# Mutants of a minibinder against FliS

The binder covered a broad, mostly helical surface of FliS, a flagellar secretion chaperone from Desulfovibrionales. Its first helix lay against the C-terminal half of the target, its third helix lay against the N-terminal half, and its second helix and the following loop sat between them. All structures were computed, and the changes in binding described here were predicted rather than measured.

Target sequence: MYSNAARAYFSTKVNTTSQEELVVMLFEAAIKFLEQAKIKIEEKDYQEKGNAISKTLDIIAELDSSLNTERGGEVAQNLHALYQFCQSRLLMANLKMDVQIIDEVIGMLKEVGSAFAEVIQSQKLK

Starting binder, 66 residues: MPPSIREIRARLVSGFKVVVAVLRSGEEDEDPAIRKLVRQWLGVYPPQSDGPPDRMRRAALDFIVD

Computed backbone of the complex, before any changes:
């Protein structure tokens, strides 16, 4: 649990950050939780592994539900398919304790997350 | 036949590279397909210009701060 001062700081940052940067922050959090899940599998802490995967699934669901299909068109459709695939794979990883599946999903999230980060950076340089 | 996940990843990666190159050049590409791709990438999570806090900001508070 964070202190009141720490919570106030992060809340202010989230409330002042652009939506594009929030998307990147959510990808980074999802990857962080998956890295934690791998550690928890090694430690045989299966309850905390399940908690970490569950948090990742919640983040992916939010990213999926936030897609703008009218503006995003085919890109949004492809992201939706990727998110659905990642969620299906993570359910399997959770069931089988399979670190390789977790690494597969981390790779996909890094590809997409870094893509959004690069697009944001390129817009700032205009 | 629906595209495989490998094909979807490839389309996303190749599209992203084109979009970044176009944005970094500072020149608007005359190809309508490339303009559409750039617009779609910029539009999937459009910026919130006004109004009450959006759902994504609430989710970030829940997942990152909490």
């Amino acid at each position: 649990m964070y202190s009141n001062a720490a919570r106030a700081y992060f809340s202010t940052k989230v409330n002042t950050t652009s939506q594009e940067e929030l998307v990147v922050m959510l990808f980074e959090a999802a990857i962080k939780f998956l890295e934690q899940a791998k550690i928890k599998i090694e430690e045989k802490d299966y309850q905390e592994k399940g908690n970490a995967i569950s948090k990742t699934l919640d983040i992916i669901a939010e990213l999926d539900s936030s897609l703008n299909t009218e503006r995003g068109g085919e890109v949004a459709q492809n992201l939706h398919a990727l998110y659905q695939f990642c969620q299906s794979r993570l359910l399997m990883a959770n069931l089988k304790m399979d670190v390789q599946i977790i690494d597969e999903v981390i790779g996909m999230l890094k590809e997409v997350g870094s893509a959004f980060a690069e697009v944001i950076q390129s817009q700032k340089l205009k | 036949m629906p595209p495989s996940i490998r094909e979807i990843r490839a389309r996303l990666v190749s599209g992203f590279k084109v979009v970044v190159a176009v944005l970094r050049s500072g020149e608007e590409d005359e190809d309508p397909a490339i303009r559409k791709l750039v617009r779609q990438w910029l539009g999937v999570y459009p910026p919130q210009s006004d109004g009450p806090p959006d759902r994504m900001r609430r989710a970030a508070l829940d997942f990152i701060v909490d």

Each mutant was made from and compared with the template, meaning the best design up to that point. All mutations were in the binder.

## 1. Gln40 to Arg and Leu61 to Asp

Gln40, in helix 2, rested against the target's Gly72, Gly73 and Val75, while Leu61, in helix 3, touched its Ser11 and Val14. The predicted effect was strongly negative, and both mutations were dropped. The mutant could not be placed reliably on the target. Putting charges at packed positions may have been costly, but neither mutation was tested alone.

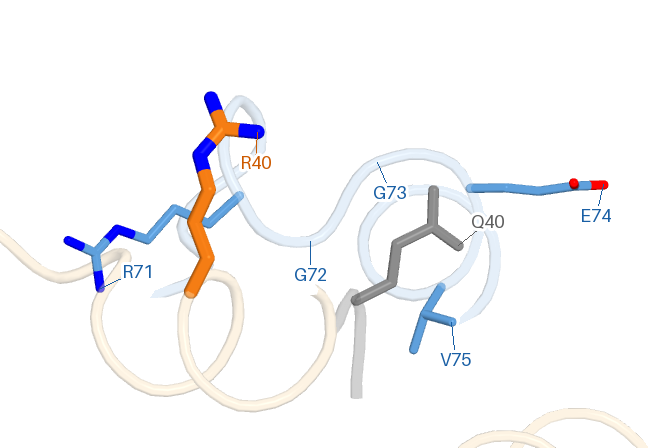
Gln40 to Arg, overlaid on the template's pose near target Arg71 to Val75, with the old side chain gray, the new one orange and target residues blue. The close-ups each come from a single predicted structure, whose polar contacts are dashed; a bond that most other predictions lack is treated as absent in the text.

## 2. Asp29 to Pro and Asp54 to Ser

Both residues sat in loops. Asp29 had no lasting contact with the target, and Asp54 only grazed target Gln19. The pair had a positive predicted effect and entered the template. Ser54 hydrogen-bonded to Gln19, which lost its bond to the backbone of binder Pro46, and the backbone of binder Ile64 gained one to target Tyr2. Serine may have suited Gln19 better, or proline may have stiffened its loop; their contributions were not separated.

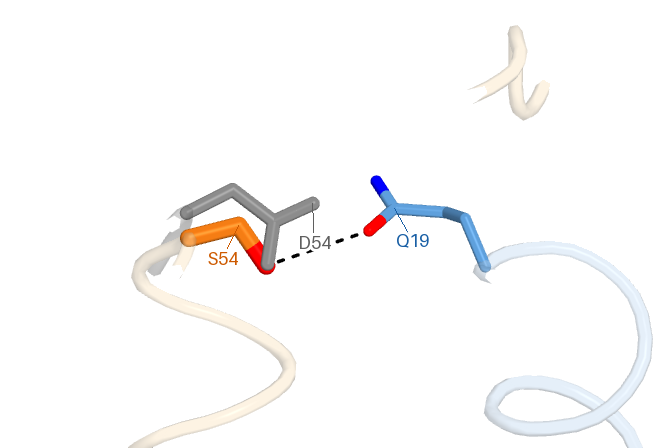
Asp54 to Ser beside target Gln19.

## 3. Gly43 to Glu and Val65 to Leu

Gly43, in helix 2, brushed target Asn68, Arg71 and Gly72, and Val65, in helix 3, lay against target Arg7 and Phe10. The predicted effect was neutral, so the template stood. Glu43 formed a salt bridge with Arg71, and Leu65 kept valine's partners. Polar contacts appeared elsewhere, but binder Ser54 lost its hydrogen bond, so gains and losses may have cancelled.

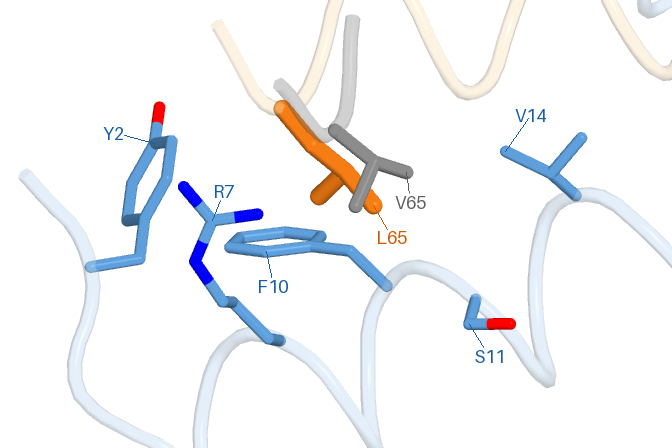
Val65 to Leu with target Tyr2, Arg7, Phe10, Ser11 and Val14.

## 4. Met56 to Ile

Met56, in helix 3, sat among target Leu22, Val23 and Leu26, with a backbone hydrogen bond to target Glu62. Here the predicted effect was positive, and the mutant became the template. Ile56 kept the hydrophobic partners and also reached target Gln19, Leu63 and Ser66. Nearby, binder Arg55, Ala59 and Phe63 gained contacts with target Ser65, Leu26 and Phe33, respectively. The compact, branched side chain probably seated the whole helix better.

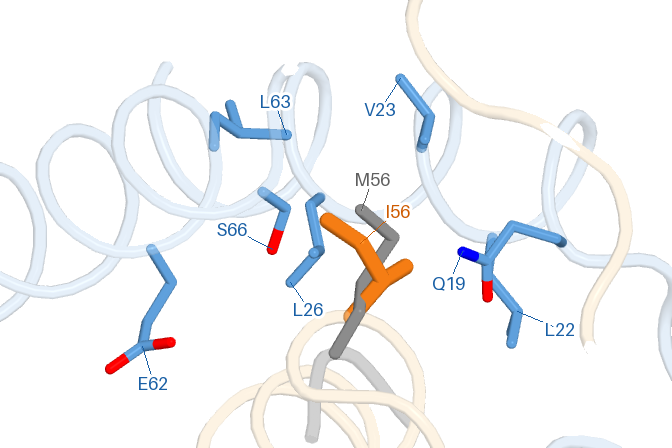
Met56 to Ile among target Gln19, Leu22, Val23, Leu26, Glu62, Leu63 and Ser66.

## 5. Gly43 to Asp

Gly43 still made only glancing contact with the target loop around Arg71. Aspartate was neutral in its predicted effect and was not kept. It formed a salt bridge with Arg71, while binder Gln40, Val44 and Pro46 each lost some packing, which may have offset the new charge pair.

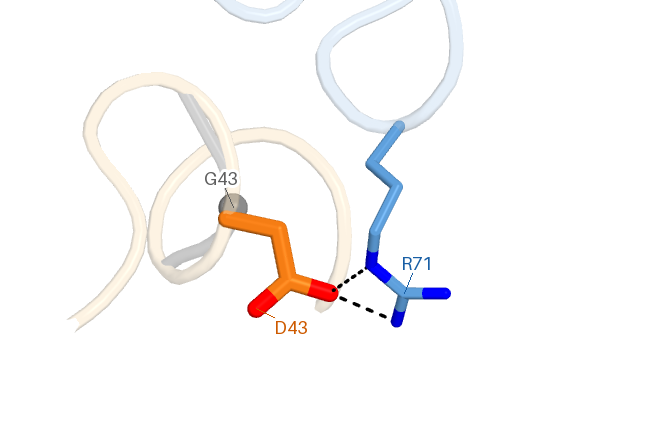
Gly43 to Asp beside target Arg71.

## 6. Val44 to Tyr

Val44, in helix 2, nestled among target Gly72, Val75, Ala76, Leu79 and Phe116, its backbone hydrogen-bonded to that of target Asn68. A large negative effect was predicted, and valine stayed. Tyr44 kept most of these contacts, exchanging Gly72 for target Leu67, but binder Trp41 lost its contact with Phe116. The ring was probably too bulky for this pocket.

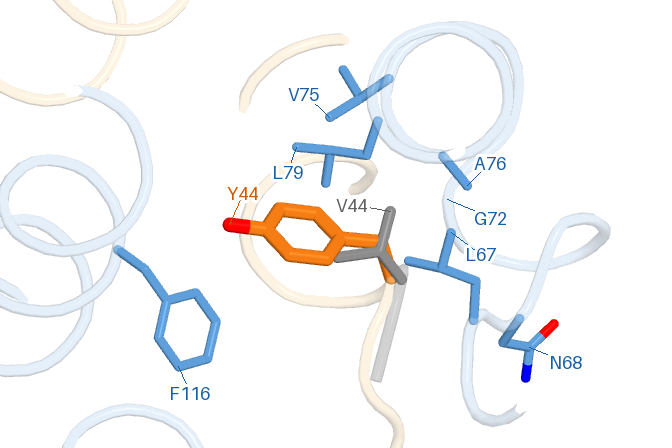
Val44 to Tyr among target Leu67, Asn68, Val75, Ala76, Leu79 and Phe116.

## 7. Ile64 to Leu

Ile64, late in helix 3, touched target Met25. The predicted effect was negligible, and the template was unchanged. Leu64 met the same methionine, suggesting that either aliphatic shape could serve.

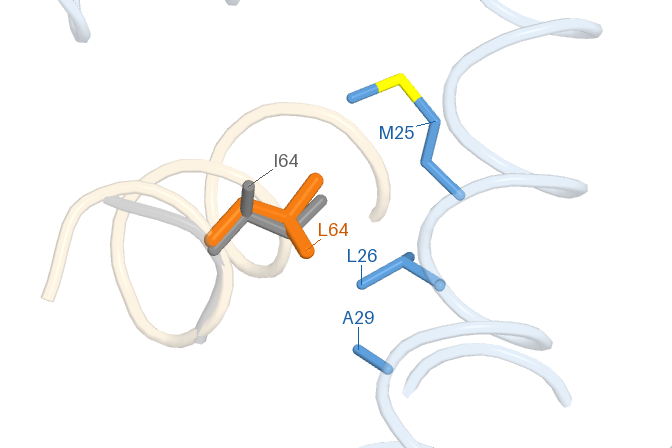
Ile64 to Leu near target Met25, Leu26 and Ala29.

## 8. Gly43 to Asp and Ser54 to Thr

Gly43 skimmed the target's Arg71 loop, and Ser54 hydrogen-bonded to target Gln19. Together the mutations had a neutral predicted effect, and neither was retained. Thr54 preserved the hydrogen bond, as its hydroxyl would allow. Asp43 again paired with Arg71, but binder Arg39 came close to that like charge and nearby packing loosened, possibly cancelling any benefit.

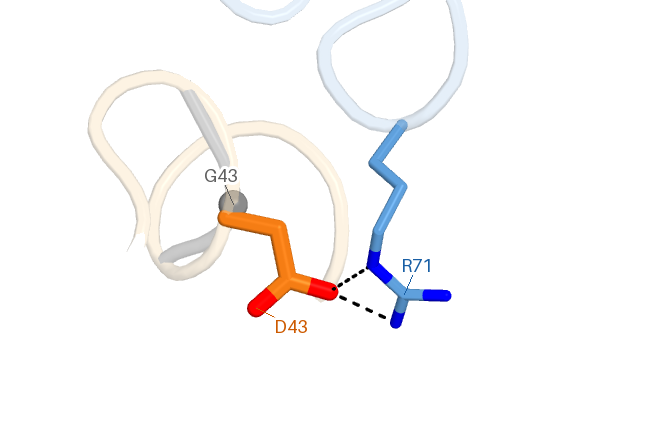
Gly43 to Asp with target Arg71.

## 9. Leu23 to Ala

Leu23, in helix 1, leaned on target Ser122. Shortening it had a negative predicted effect, so leucine remained. Ala23 scarcely reached target Ser122 and Lys126, and binder Leu42 lost contact with target Gln123. Leucine's bulk seemed to support packing at this edge of the interface.

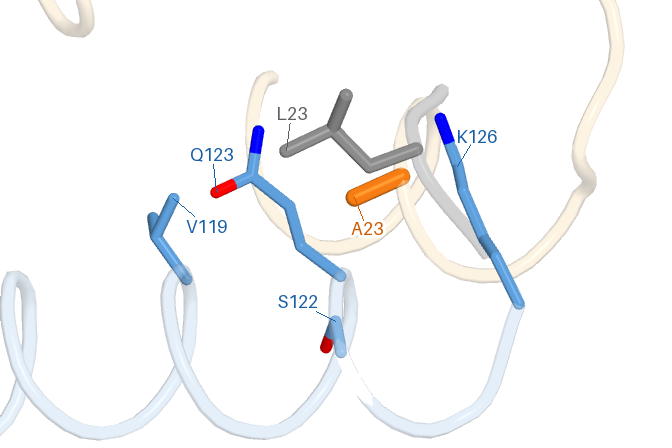
Leu23 to Ala near target Val119, Ser122, Gln123 and Lys126.

## 10. Phe16 to Ala

Phe16, also in helix 1, lay on target Ala115 and Glu118. The predicted effect was positive, and Ala16 joined the template. It touched only Ala115, while binder Trp41 shifted its contact from Ala115 to target Val119. Removing the ring may have relieved crowding, although the contacts alone did not settle this.

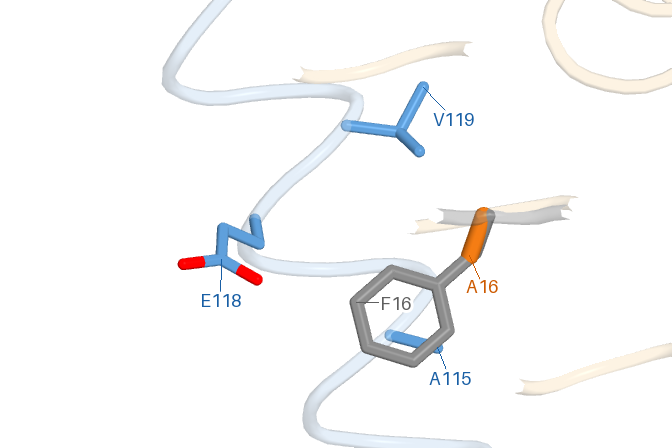
Phe16 to Ala facing target Ala115, Glu118 and Val119.

## 11. Leu61 to Arg

Leu61 covered target Ser11 and Val14. With a neutral predicted effect, the mutation was not carried forward. Arg61 exchanged that packing for a hydrogen bond to target Asn15, apparently an even trade, and binder Trp41 lost contact with target Val119.

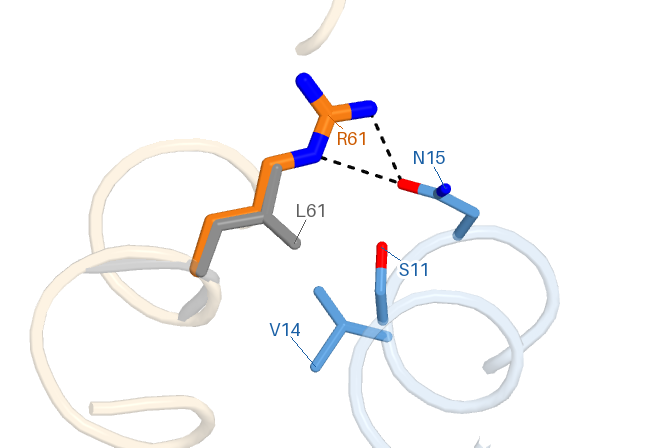
Leu61 to Arg near target Ser11, Val14 and Asn15.

## 12. Ala16 to Arg and Val44 to Tyr

Ala16 touched target Ala115, and Val44 filled the pocket lined by target Val75, Leu79 and Phe116. The predicted effect was severely negative, leaving the template in place. No dependable binding pose emerged. Tyr44 had fared badly alone and could account for this, so the role of Arg16 remained unknown.

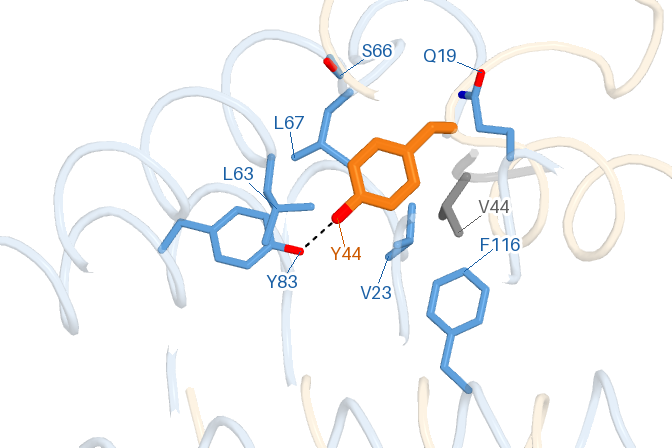
Val44 to Tyr, shown with target Gln19, Val23, Leu63, Ser66, Leu67, Tyr83 and Phe116.

## 13. Gly43 to Gln and Ile56 to Gln

Gly43 bordered the target's Arg71 loop, and Ile56 contacted target Gln19, Leu22, Val23, Leu26 and Ser66. This mutant was set aside because its predicted effect was negative. Gln43 touched Arg71, while Gln56 hydrogen-bonded to Gln19 and Ser66 but gave up the hydrophobic packing. Since other substitutions at position 43 were tolerated, that loss was the likelier cause, though it was not isolated.

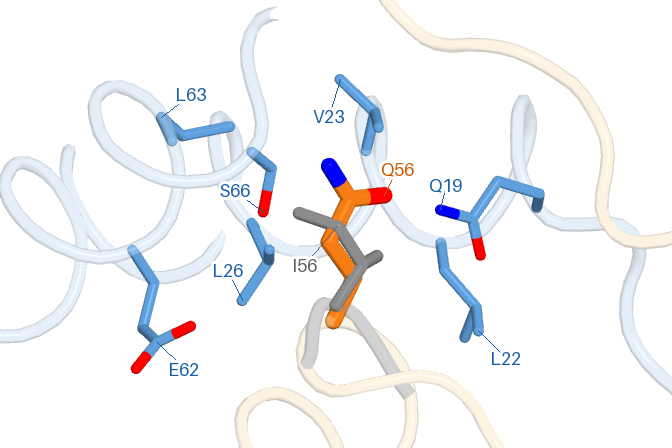
Ile56 to Gln among target Gln19, Leu22, Val23, Leu26 and Ser66.

## 14. Arg24 to Lys

Arg24, in helix 1, donated a hydrogen bond to target Ser122. Essentially no effect was predicted, and arginine stayed. Lys24 hardly reached the serine, which suggested that the bond contributed little.

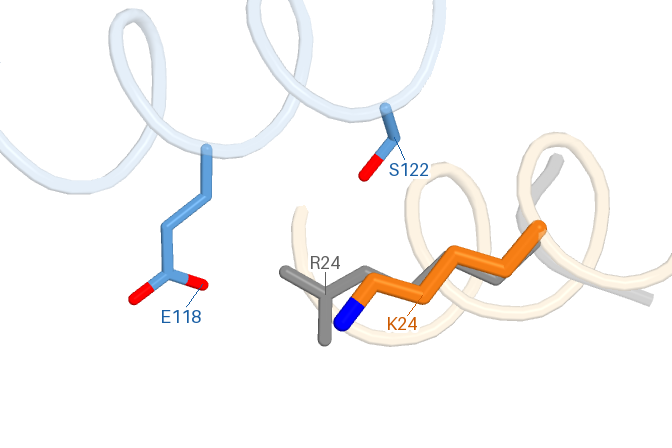
Arg24 to Lys near target Glu118 and Ser122.

## 15. Val65 to Leu

In this template, Val65 rested on target Phe10. The predicted effect was neutral, and valine was retained. Leu65 also met Phe10, and binder Ala60 and Ile64 gained contacts with target Leu22 and Leu26, respectively. Why the extra packing brought no advantage was unclear.

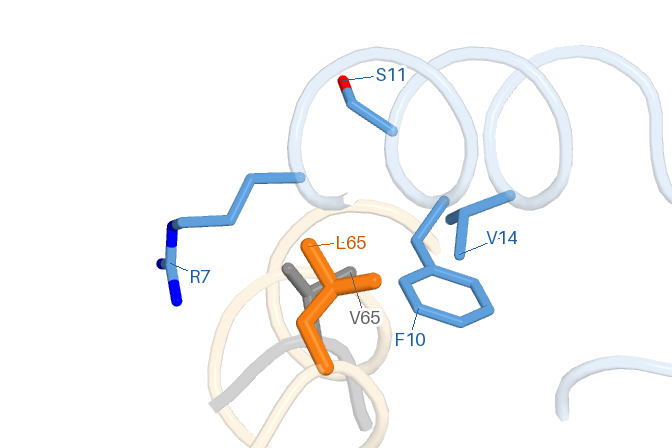
Val65 to Leu near target Arg7, Phe10, Ser11 and Val14.

## 16. Val44 to Lys and Asp66 to Val

Val44 occupied its pocket by target Leu79 and Phe116, whereas the terminal Asp66 had no stable target partner. The predicted effect was large and negative, and neither mutation was kept. The position of the binder became uncertain. A long, charged lysine probably could not fit the nonpolar pocket, although a contribution from Val66 was not excluded.

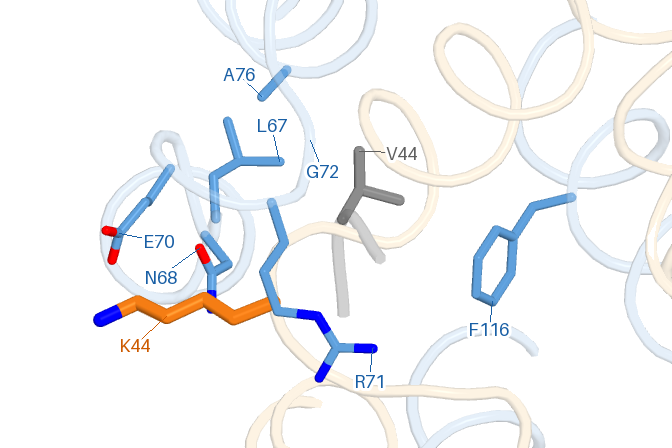
Val44 to Lys, overlaid on the template's pose near target Leu67, Asn68, Gly72, Ala76 and Phe116.

## 17. Arg55 to Asn

Arg55, in helix 3, formed a salt bridge with target Glu62 and a hydrogen bond with target Ser65. Its replacement had a neutral predicted effect, and the template held. Asn55 still touched Glu62 but made neither polar interaction. Competition from water may have limited their worth.

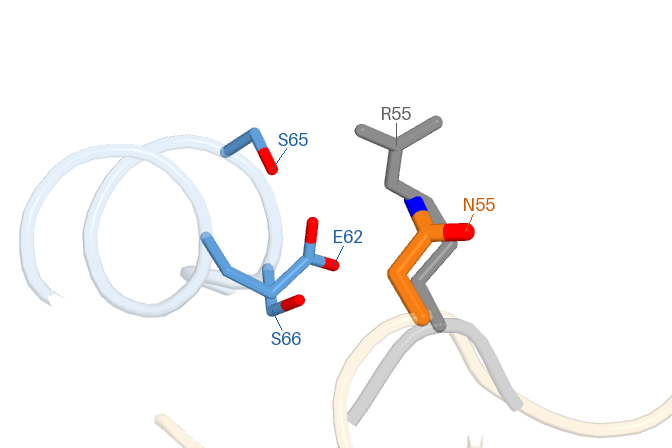
Arg55 to Asn near target Glu62, Ser65 and Ser66.

## The final design and what FliS favored

The best design overall was mutant 10, which carried Phe16 to Ala, Asp29 to Pro, Asp54 to Ser and Met56 to Ile. Relative to the start, the predicted effect was strongly positive, and the interface was modelled with confidence.

Final sequence: MPPSIREIRARLVSGAKVVVAVLRSGEEPEDPAIRKLVRQWLGVYPPQSDGPPSRIRRAALDFIVD

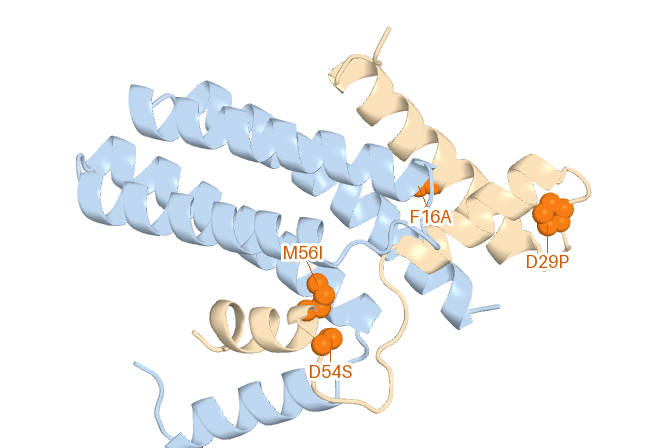
The final complex, with the target pale blue, the binder pale orange and side chains that differ from the start as orange spheres.

The predictions favored nonpolar side chains sized to their sites. These were valine at binder position 44, in the pocket by target Leu79 and Phe116, and isoleucine at 56, against target Leu22, Val23 and Leu26. Along helix 1, they preferred leucine to alanine at 23 but alanine to phenylalanine at 16. Binder Ser54, bonded to target Gln19, was favored jointly with Pro29. Binder Trp41, Tyr45 and Phe63 supplied aromatic packing in the model but were never varied.

The predictions argued against a bulky residue at binder position 44. Less certainly, because the evidence came from double mutants, they also disfavored lysine at 44, a polar residue at 56, and Arg40 combined with Asp61. Aliphatic swaps at 64 and 65, and adding or removing polar contacts at 24, 43 and 55, left predicted binding about the same.